Scientist: A lone phenylalanine is the only aromatic residue in this largely nonpolar site on a bacterial N-acetyltransferase.

The target sequence is: MIHESAIIDLGAEIHPDAKIWHFVHVCAGAKVAERVVLGQNVYVGPGVEIGAGTRVQNNVSVYEGVCLEDEVFVGPSVVFTNVKFPRAHVSRRHQFGKTVVRRGATIGANATIVCGVEIGEFSMVGAGAVVTKDVPPYALVIGVPAQVVGRMCECGVPLDGEHCPECAKS

The starting nanobody is: EVQLQESGGGLVQAGGSLRLSCAASGSPLSIYLVGWYRQAPGKQREVVAVILPRGGIWYVDSVKGRFTISRDNAKNTVYLQMNSLKPEDTAVYYCNVNDLTGALPSEWGKGTLVTVSS

Folding the sequences together gives this model.
Amino acid sequence: MIHESAIIDLGAEIHPDAKIWHFVHVCAGAKVAERVVLGQNVYVGPGVEIGAGTRVQNNVSVYEGVCLEDEVFVGPSVVFTNVKFPRAHVSRRHQFGKTVVRRGATIGANATIVCGVEIGEFSMVGAGAVVTKDVPPYALVIGVPAQVVGRMCECGVPLDGEHCPECAKS
Amino acid sequence: EVQLQESGGGLVQAGGSLRLSCAASGSPLSIYLVGWYRQAPGKQREVVAVILPRGGIWYVDSVKGRFTISRDNAKNTVYLQMNSLKPEDTAVYYCNVNDLTGALPSEWGKGTLVTVSS
């Protein structure tokens, strides 16, 4: 389903069961896999790849140089940056830092991901955090700058030591 | 809206102890990740200790074995017991509540000053 207000550039590849909501812009060469949900006012840059089952909430720009793997959750108003030394009068398109968000990772609302980092699989970036370096797999990071403060279960609940309080109850 | 009140700061000699309290009103602390942060003059605010909604606890390495975070849900209060205090622990200490996804607002306390004299 692609909402009529969305703008899909020629050469974008969107799987038929993706859901593309209001005012989304998908650039040429972008690849949007099955079961992806793009919330209102999402931007998907040229050649960007978004993996199966990934949800991108409202008001997120997924710039060229960012890759979202499968089953990623990107909270509303998350910011991905793309250049470390921006100047309006100096083009640095060839210096875009690459950012990879690995399978199953969650990024909380209003977090900032400084370009050139890897967000590890099944990790959790707490809402409002500023990530300036790689996030290890299964890590819980919070704060400005983000620091590792725990570990996550694959089910999305923080661990208590090495124990998942949710999975142990099921 | 959650509101936070820190207390328990003060002047203490090196080797001494203080207990900080973060009392909340307007919302139960049990649903939040609650953190103690500190900011020394000229430095960035850093996370010191965290208690998760499901009881998981985390400390920065410089305070492990000396500081203990705990939560009393009946009093809607989080504590930081600080033992074996060092001059390097001198800072303004802040309580913060966070909902990891951002569904609930994040809030900061106003801070409480801890001064550790040599």

Colleague: Numbering runs sequentially along each chain, without an antibody scheme. All structures and outcomes here are computed rather than measured, so real binding may differ. Each round mutates the template, meaning the best design so far.

Scientist: The first round is T101S/A103E/L104T in CDR3. T101 makes a backbone hydrogen bond with target A109, while the other two have no steady contact. What's the binding verdict?

Colleague: Favorable: stronger predicted binding, so this becomes the template. E103 rests against target F73, S101 grazes that ring, and T104 brushes target A109 and A127. The pose shifts, and binder G102 takes over the bond to A109. Binder L100 loses its backbone bond to A127 but reaches target P158. The reseated loop may explain the gain, though no single mutation can be credited.

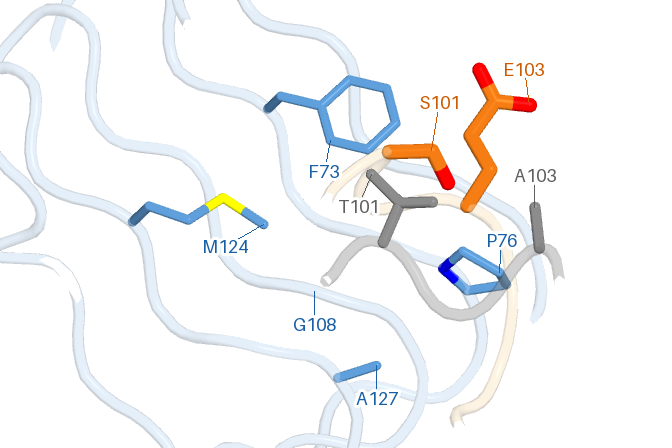
T101S and A103E near target F73, P76 and M124, with old side chains gray, new ones orange and target residues blue. These views use one predicted model apiece and draw its polar contacts as dashes; a bond that most other predictions lack is treated as absent in the text.

Scientist: E103 now lies on target F73, T104 skims target A109 and A127, and S106 just reaches A127. Does E103A/T104E/S106E give better affinity than the template has?

Colleague: No, far poorer predicted affinity, with no reliable pose. Alanine may give up the contact with the ring, and the new glutamates may put charge against a nonpolar surface.

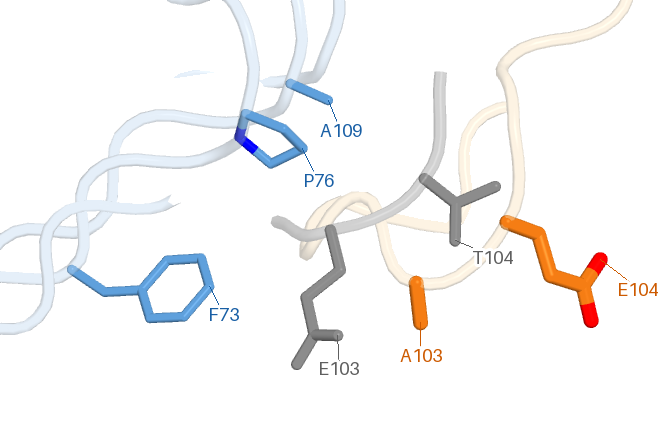
E103A and T104E, overlaid on the template's pose, near target F73, P76 and A109.

Scientist: W58Y/E103F/T104N changes two of those residues plus W58 in CDR2, which covers target Q147 and V149 and hydrogen-bonds to the backbone of target V148. What does that do to affinity?

Colleague: It reduces it sharply in the prediction, leaving the binder's placement uncertain. Tyrosine probably cannot reproduce the geometry of tryptophan's hydrogen bond, but the CDR3 mutations could also contribute.

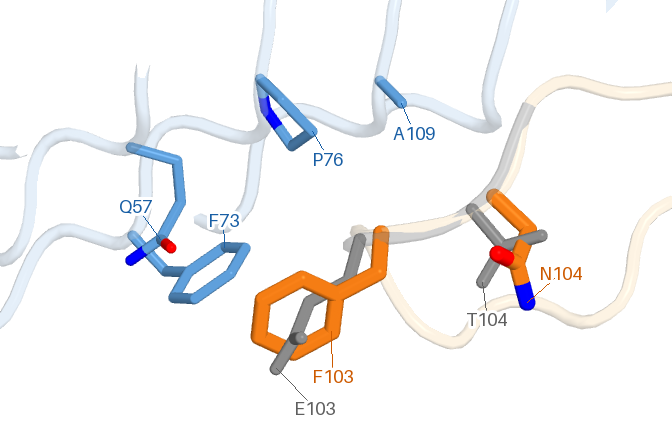
E103F and T104N with target Q57, F73, P76 and A109.

Scientist: W58M/N98Y/E103Y again alters the residues facing target V148 and F73, along with N98, which hydrogen-bonds to the backbone of target A127. Does the nanobody bind better?

Colleague: No, it is predicted to bind much worse, and no convincing complex emerges. Methionine lacks tryptophan's hydrogen-bond donor, and two tyrosines might crowd CDR3.

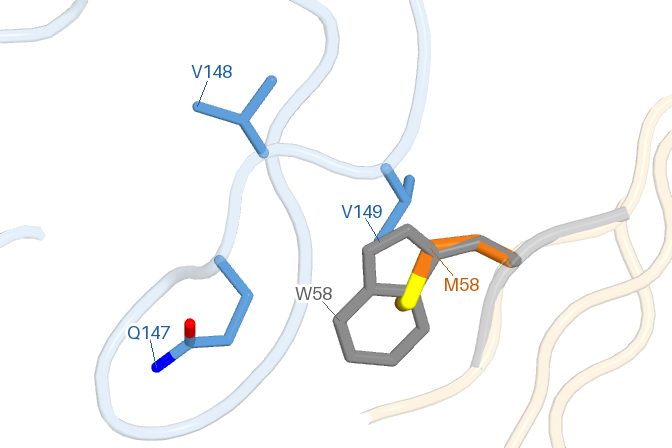
W58M, placed on the template's pose, beside target Q147, V148 and V149.

Scientist: In CDR2, R54 touches target P165 and forms a salt bridge with target E166, though the target's positive K169 is close. S101 grazes target F73. Should R54I/S101D be avoided?

Colleague: Yes, modelled binding drops steeply, with no dependable pose. Losing the salt bridge or placing a short acidic side chain by the ring could be responsible.

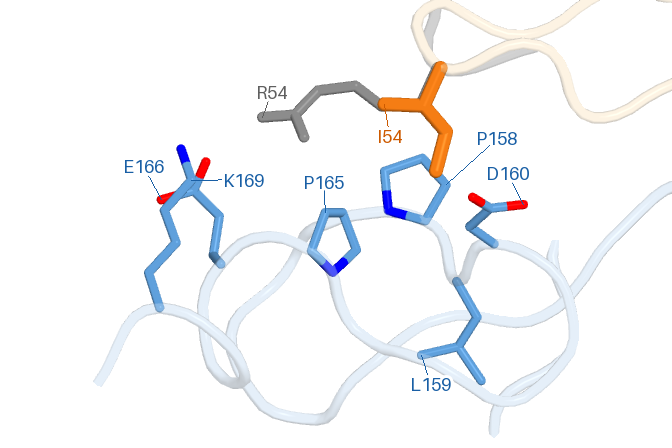
R54I, superimposed on the template's pose, near target P165, E166 and K169.

Scientist: What's the verdict on T104Q/S106M, where both old residues lightly touch target A127?

Colleague: Unfavorable: weaker predicted binding. Q104 stays marginal, M106 lies against target A127 and G128, and binder Y37 meets target G143. Binder V47 leaves target Q147, and binder R54 moves away from target K169. These contacts don't clearly explain the decline.

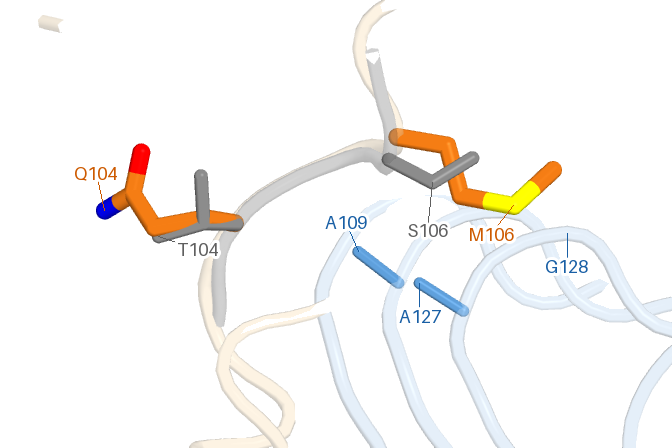
T104Q and S106M beside target A109, A127 and G128.

Scientist: Next is L52R/R54K/G102K. L52 skims target L140, P158 and L159, R54 pairs with target E166, and G102 bonds to target A109. Is affinity better than the template's?

Colleague: No, computed affinity is far poorer, and the pose is unresolved. Glycine allows close backbone approaches that lysine may obstruct, and arginine seems ill suited to the nonpolar patch facing position 52.

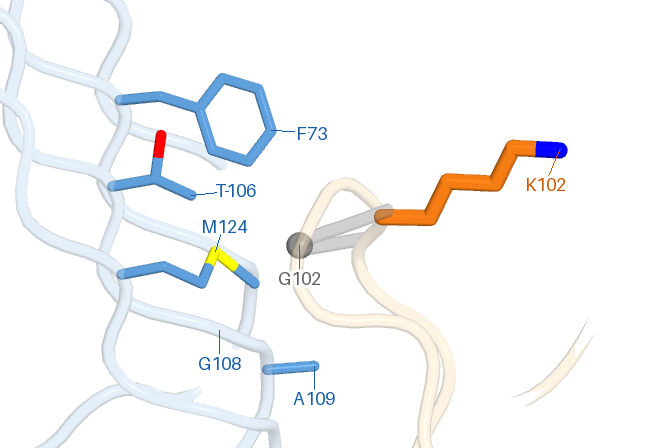
G102K, laid over the template's pose, near target F73, G108 and A109.

Scientist: S101G/G102T/E103N replaces that glycine and its two neighbors, which touch target F73. What happens to affinity?

Colleague: It is expected to fall greatly, with no trustworthy pose. Branched threonine may distort the turn, and a glycine one position earlier apparently cannot compensate.

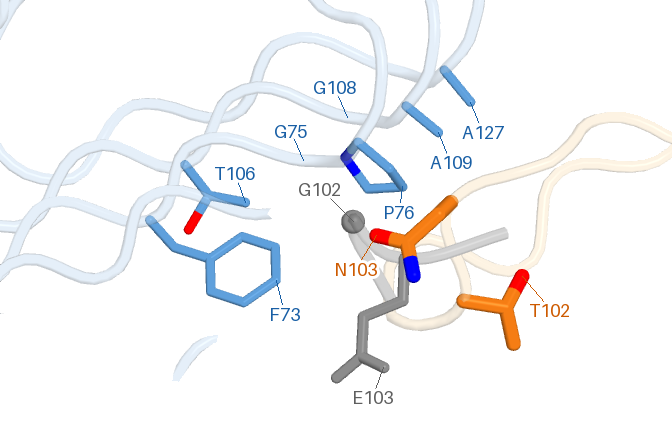
G102T and E103N with target F73, P76, G108 and A109.

Scientist: Does it bind better with G102F/P105M? G102 holds the backbone bond to target A109, and P105 brushes target A109, N110 and A127.

Colleague: No, much worse by prediction, and the binder finds no clear placement. Replacing both glycine and proline plausibly changes the shape of the loop.

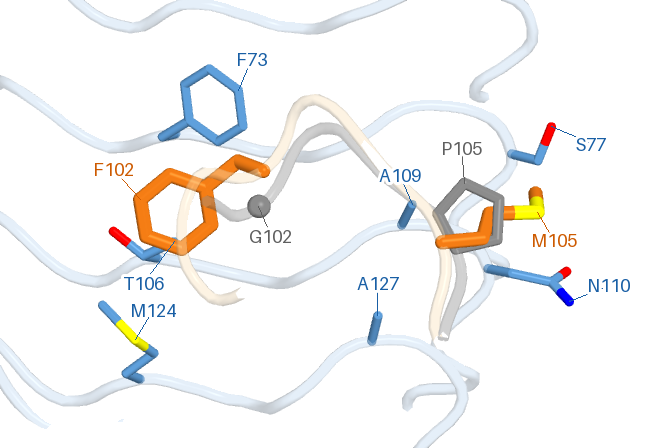
G102F and P105M near target F73, A109, N110 and A127.

Scientist: L52I/G102F pairs the same glycine mutation with a conservative change at the edge of target L140 and P158. Should it be avoided?

Colleague: Yes, predicted binding drops heavily, again without a credible pose. Suspicion falls on the bulky ring at 102, although isoleucine's effect isn't separated out.

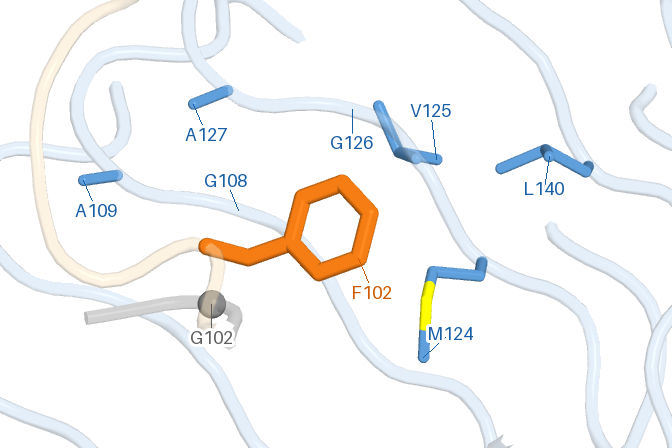
G102F among target G108, A109, M124 and A127.

Scientist: W58 bonds to the backbone of target V148, E103 leans on target F73, and T104 skims target A109 and A127. What's the verdict on W58F/E103F/T104E?

Colleague: Unfavorable: far weaker predicted binding, with no settled pose. Phenylalanine keeps a ring at 58 but has no side-chain hydrogen-bond donor. That may matter, as may the added bulk at 103 or charge at 104.

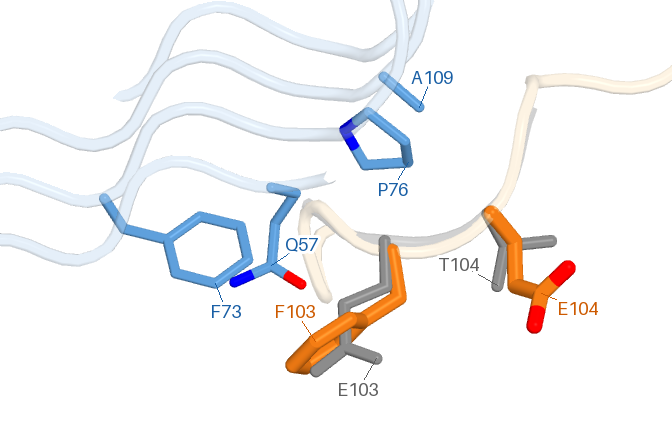
E103F and T104E near target Q57, F73, P76 and A109.

Scientist: I57 in CDR2 has no lasting contact with the target. Does I57T give better affinity than the template has?

Colleague: No, predicted affinity is about equal, so the template stays. T57 has no steady contact either, which probably explains the tolerance. Binder Y37 gains a contact with target G143, to no evident benefit.

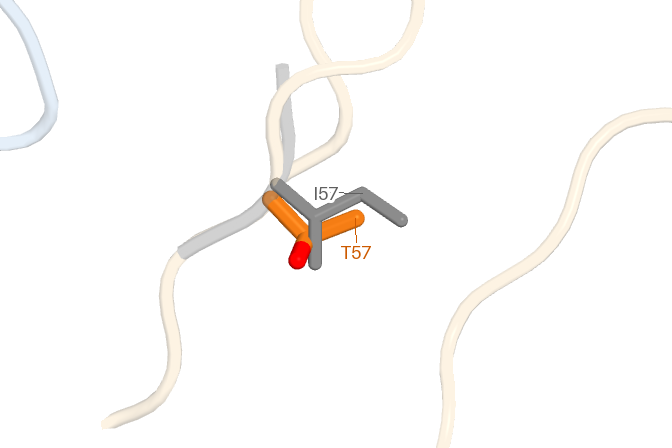
I57T, with no target residue close enough to be drawn.

Scientist: Back in CDR3, N98 bonds to the backbone of target A127, S101 grazes target F73, and G102 bonds to target A109. What does N98Q/S101V/G102F do to affinity?

Colleague: It greatly reduces the modelled affinity, and the binder's position becomes doubtful. Every replacement of G102 so far accompanies a large loss, suggesting little room for a side chain there, though each comes with other mutations.

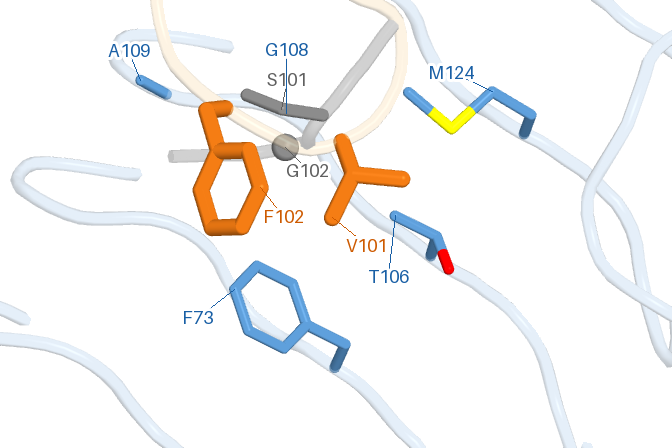
S101V and G102F, overlaid on the template's pose, near target F73, G108 and A109.

Scientist: N98M alone replaces the amide that bonds to target A127. Does the nanobody bind better?

Colleague: Yes, it is predicted to bind better, and this becomes the template. M98 gives up the hydrogen bond and nestles against target G126, A127 and I142. Binder V47 leaves target Q147, and binder L100 leaves target M124. The flexible nonpolar side chain probably gains enough packing to outweigh those losses.

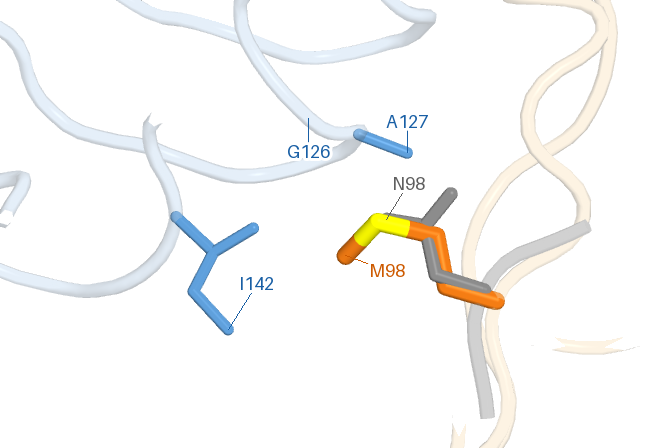
N98M beside target G126, A127 and I142.

Scientist: In this template, W58 lies on target V149 and still bonds to the backbone of target V148. Should W58M on its own be avoided?

Colleague: Yes, computed binding drops steeply. M58 still touches V149, and binder V50 picks up target I142, but the hydrogen bond is gone. This round isolates position 58. Tryptophan's broad ring and its NH donor probably both suit this target strand, which would also fit the rounds containing tyrosine or phenylalanine there.

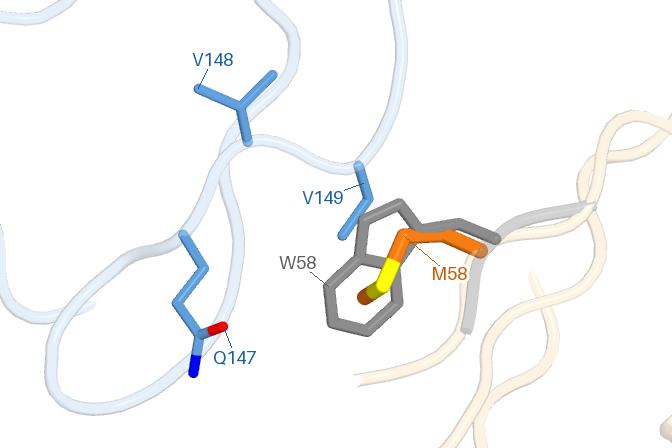
W58M with target Q147, V148 and V149.

Scientist: V50 in CDR2 rests on target V149, while M98 covers target G126, A127 and I142. What's the verdict on V50A/M98D?

Colleague: Favorable: stronger predicted binding, and both mutations enter the template. A50 only brushes target I142, and D98 restores the hydrogen bond to the backbone of A127. Binder L33 gains target L140, and binder L100 regains target M124. Aspartate may accept that bond more strongly than the original asparagine, and the smaller alanine may let its neighbors settle closer. Their contributions can't be separated.

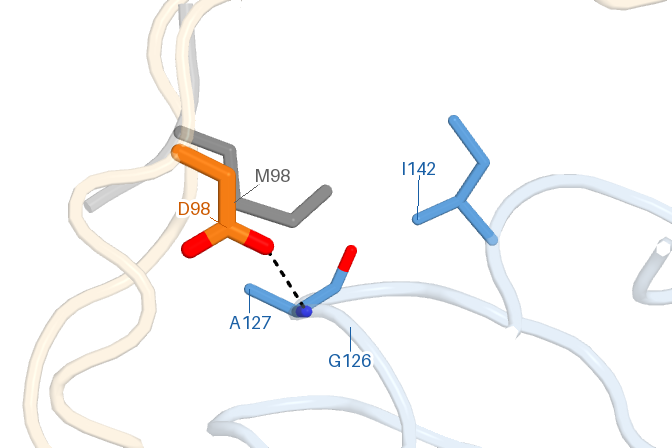
M98D near target G126, A127 and I142.

Scientist: R54 now touches target P165 near K169, W58 spans target Q147 to V149 with its hydrogen bond, and S106 just reaches target A127. Does R54Y/W58V/S106Y give better affinity than the template has?

Colleague: No, far poorer predicted affinity. Y54 keeps P165, Y106 presses on A127, and binder P105 settles against target A109. But V58 retains only V149, losing Q147 and the bond to V148. Given W58M, that loss is the likeliest cause, though the tyrosines may contribute.

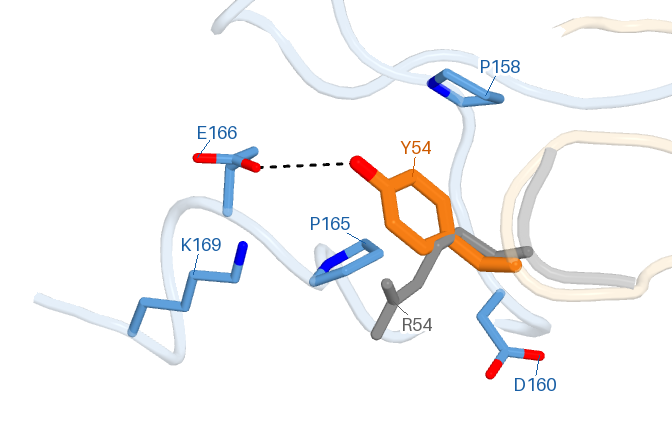
R54Y near target P158, P165, E166 and K169.

Scientist: Which design is best overall?

Colleague: The one carrying V50A/N98D/T101S/A103E/L104T relative to the start. It is predicted to bind far better than the starting nanobody, with a confidently modelled interface.

Its sequence is: EVQLQESGGGLVQAGGSLRLSCAASGSPLSIYLVGWYRQAPGKQREVVAAILPRGGIWYVDSVKGRFTISRDNAKNTVYLQMNSLKPEDTAVYYCNVDDLSGETPSEWGKGTLVTVSS

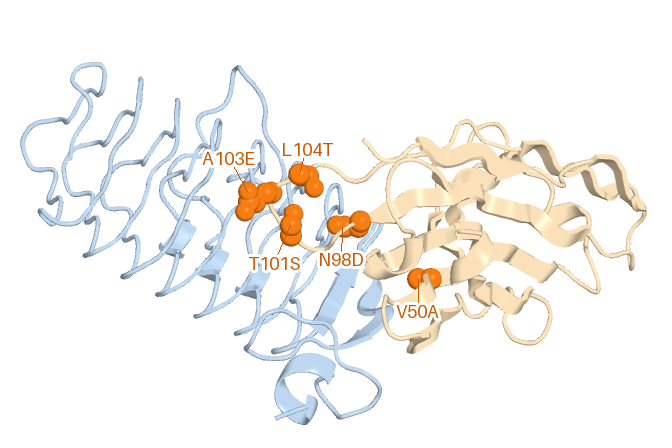
The final complex, with the target pale blue, the binder pale orange and the side chains that differ from the start as orange spheres.

Scientist: So what does this target want from a binder?

Colleague: The predictions favor hydrogen bonds to its backbone, surrounded by nonpolar packing. The clearest preference is tryptophan at binder position 58, bonding to target V148 while covering Q147 and V149. Glycine at 102 appears to let CDR3 bond to target A109, with binder E103 lying on target F73. At 98, methionine's packing beats asparagine, and aspartate bonding to target A127 does better still when paired with alanine at 50.

Around those bonds, binder leucines 33 and 100 cover the target's nonpolar M124, L140, I142 and P158. Binder Y37, P53 and R54 meet target G143, P158 and P165, respectively. The predictions argue against replacing W58 and, less directly, against any side chain at 102. Larger residues at 104 and 106 also fare poorly in the combinations tried on the reshaped loop, even when they add contacts.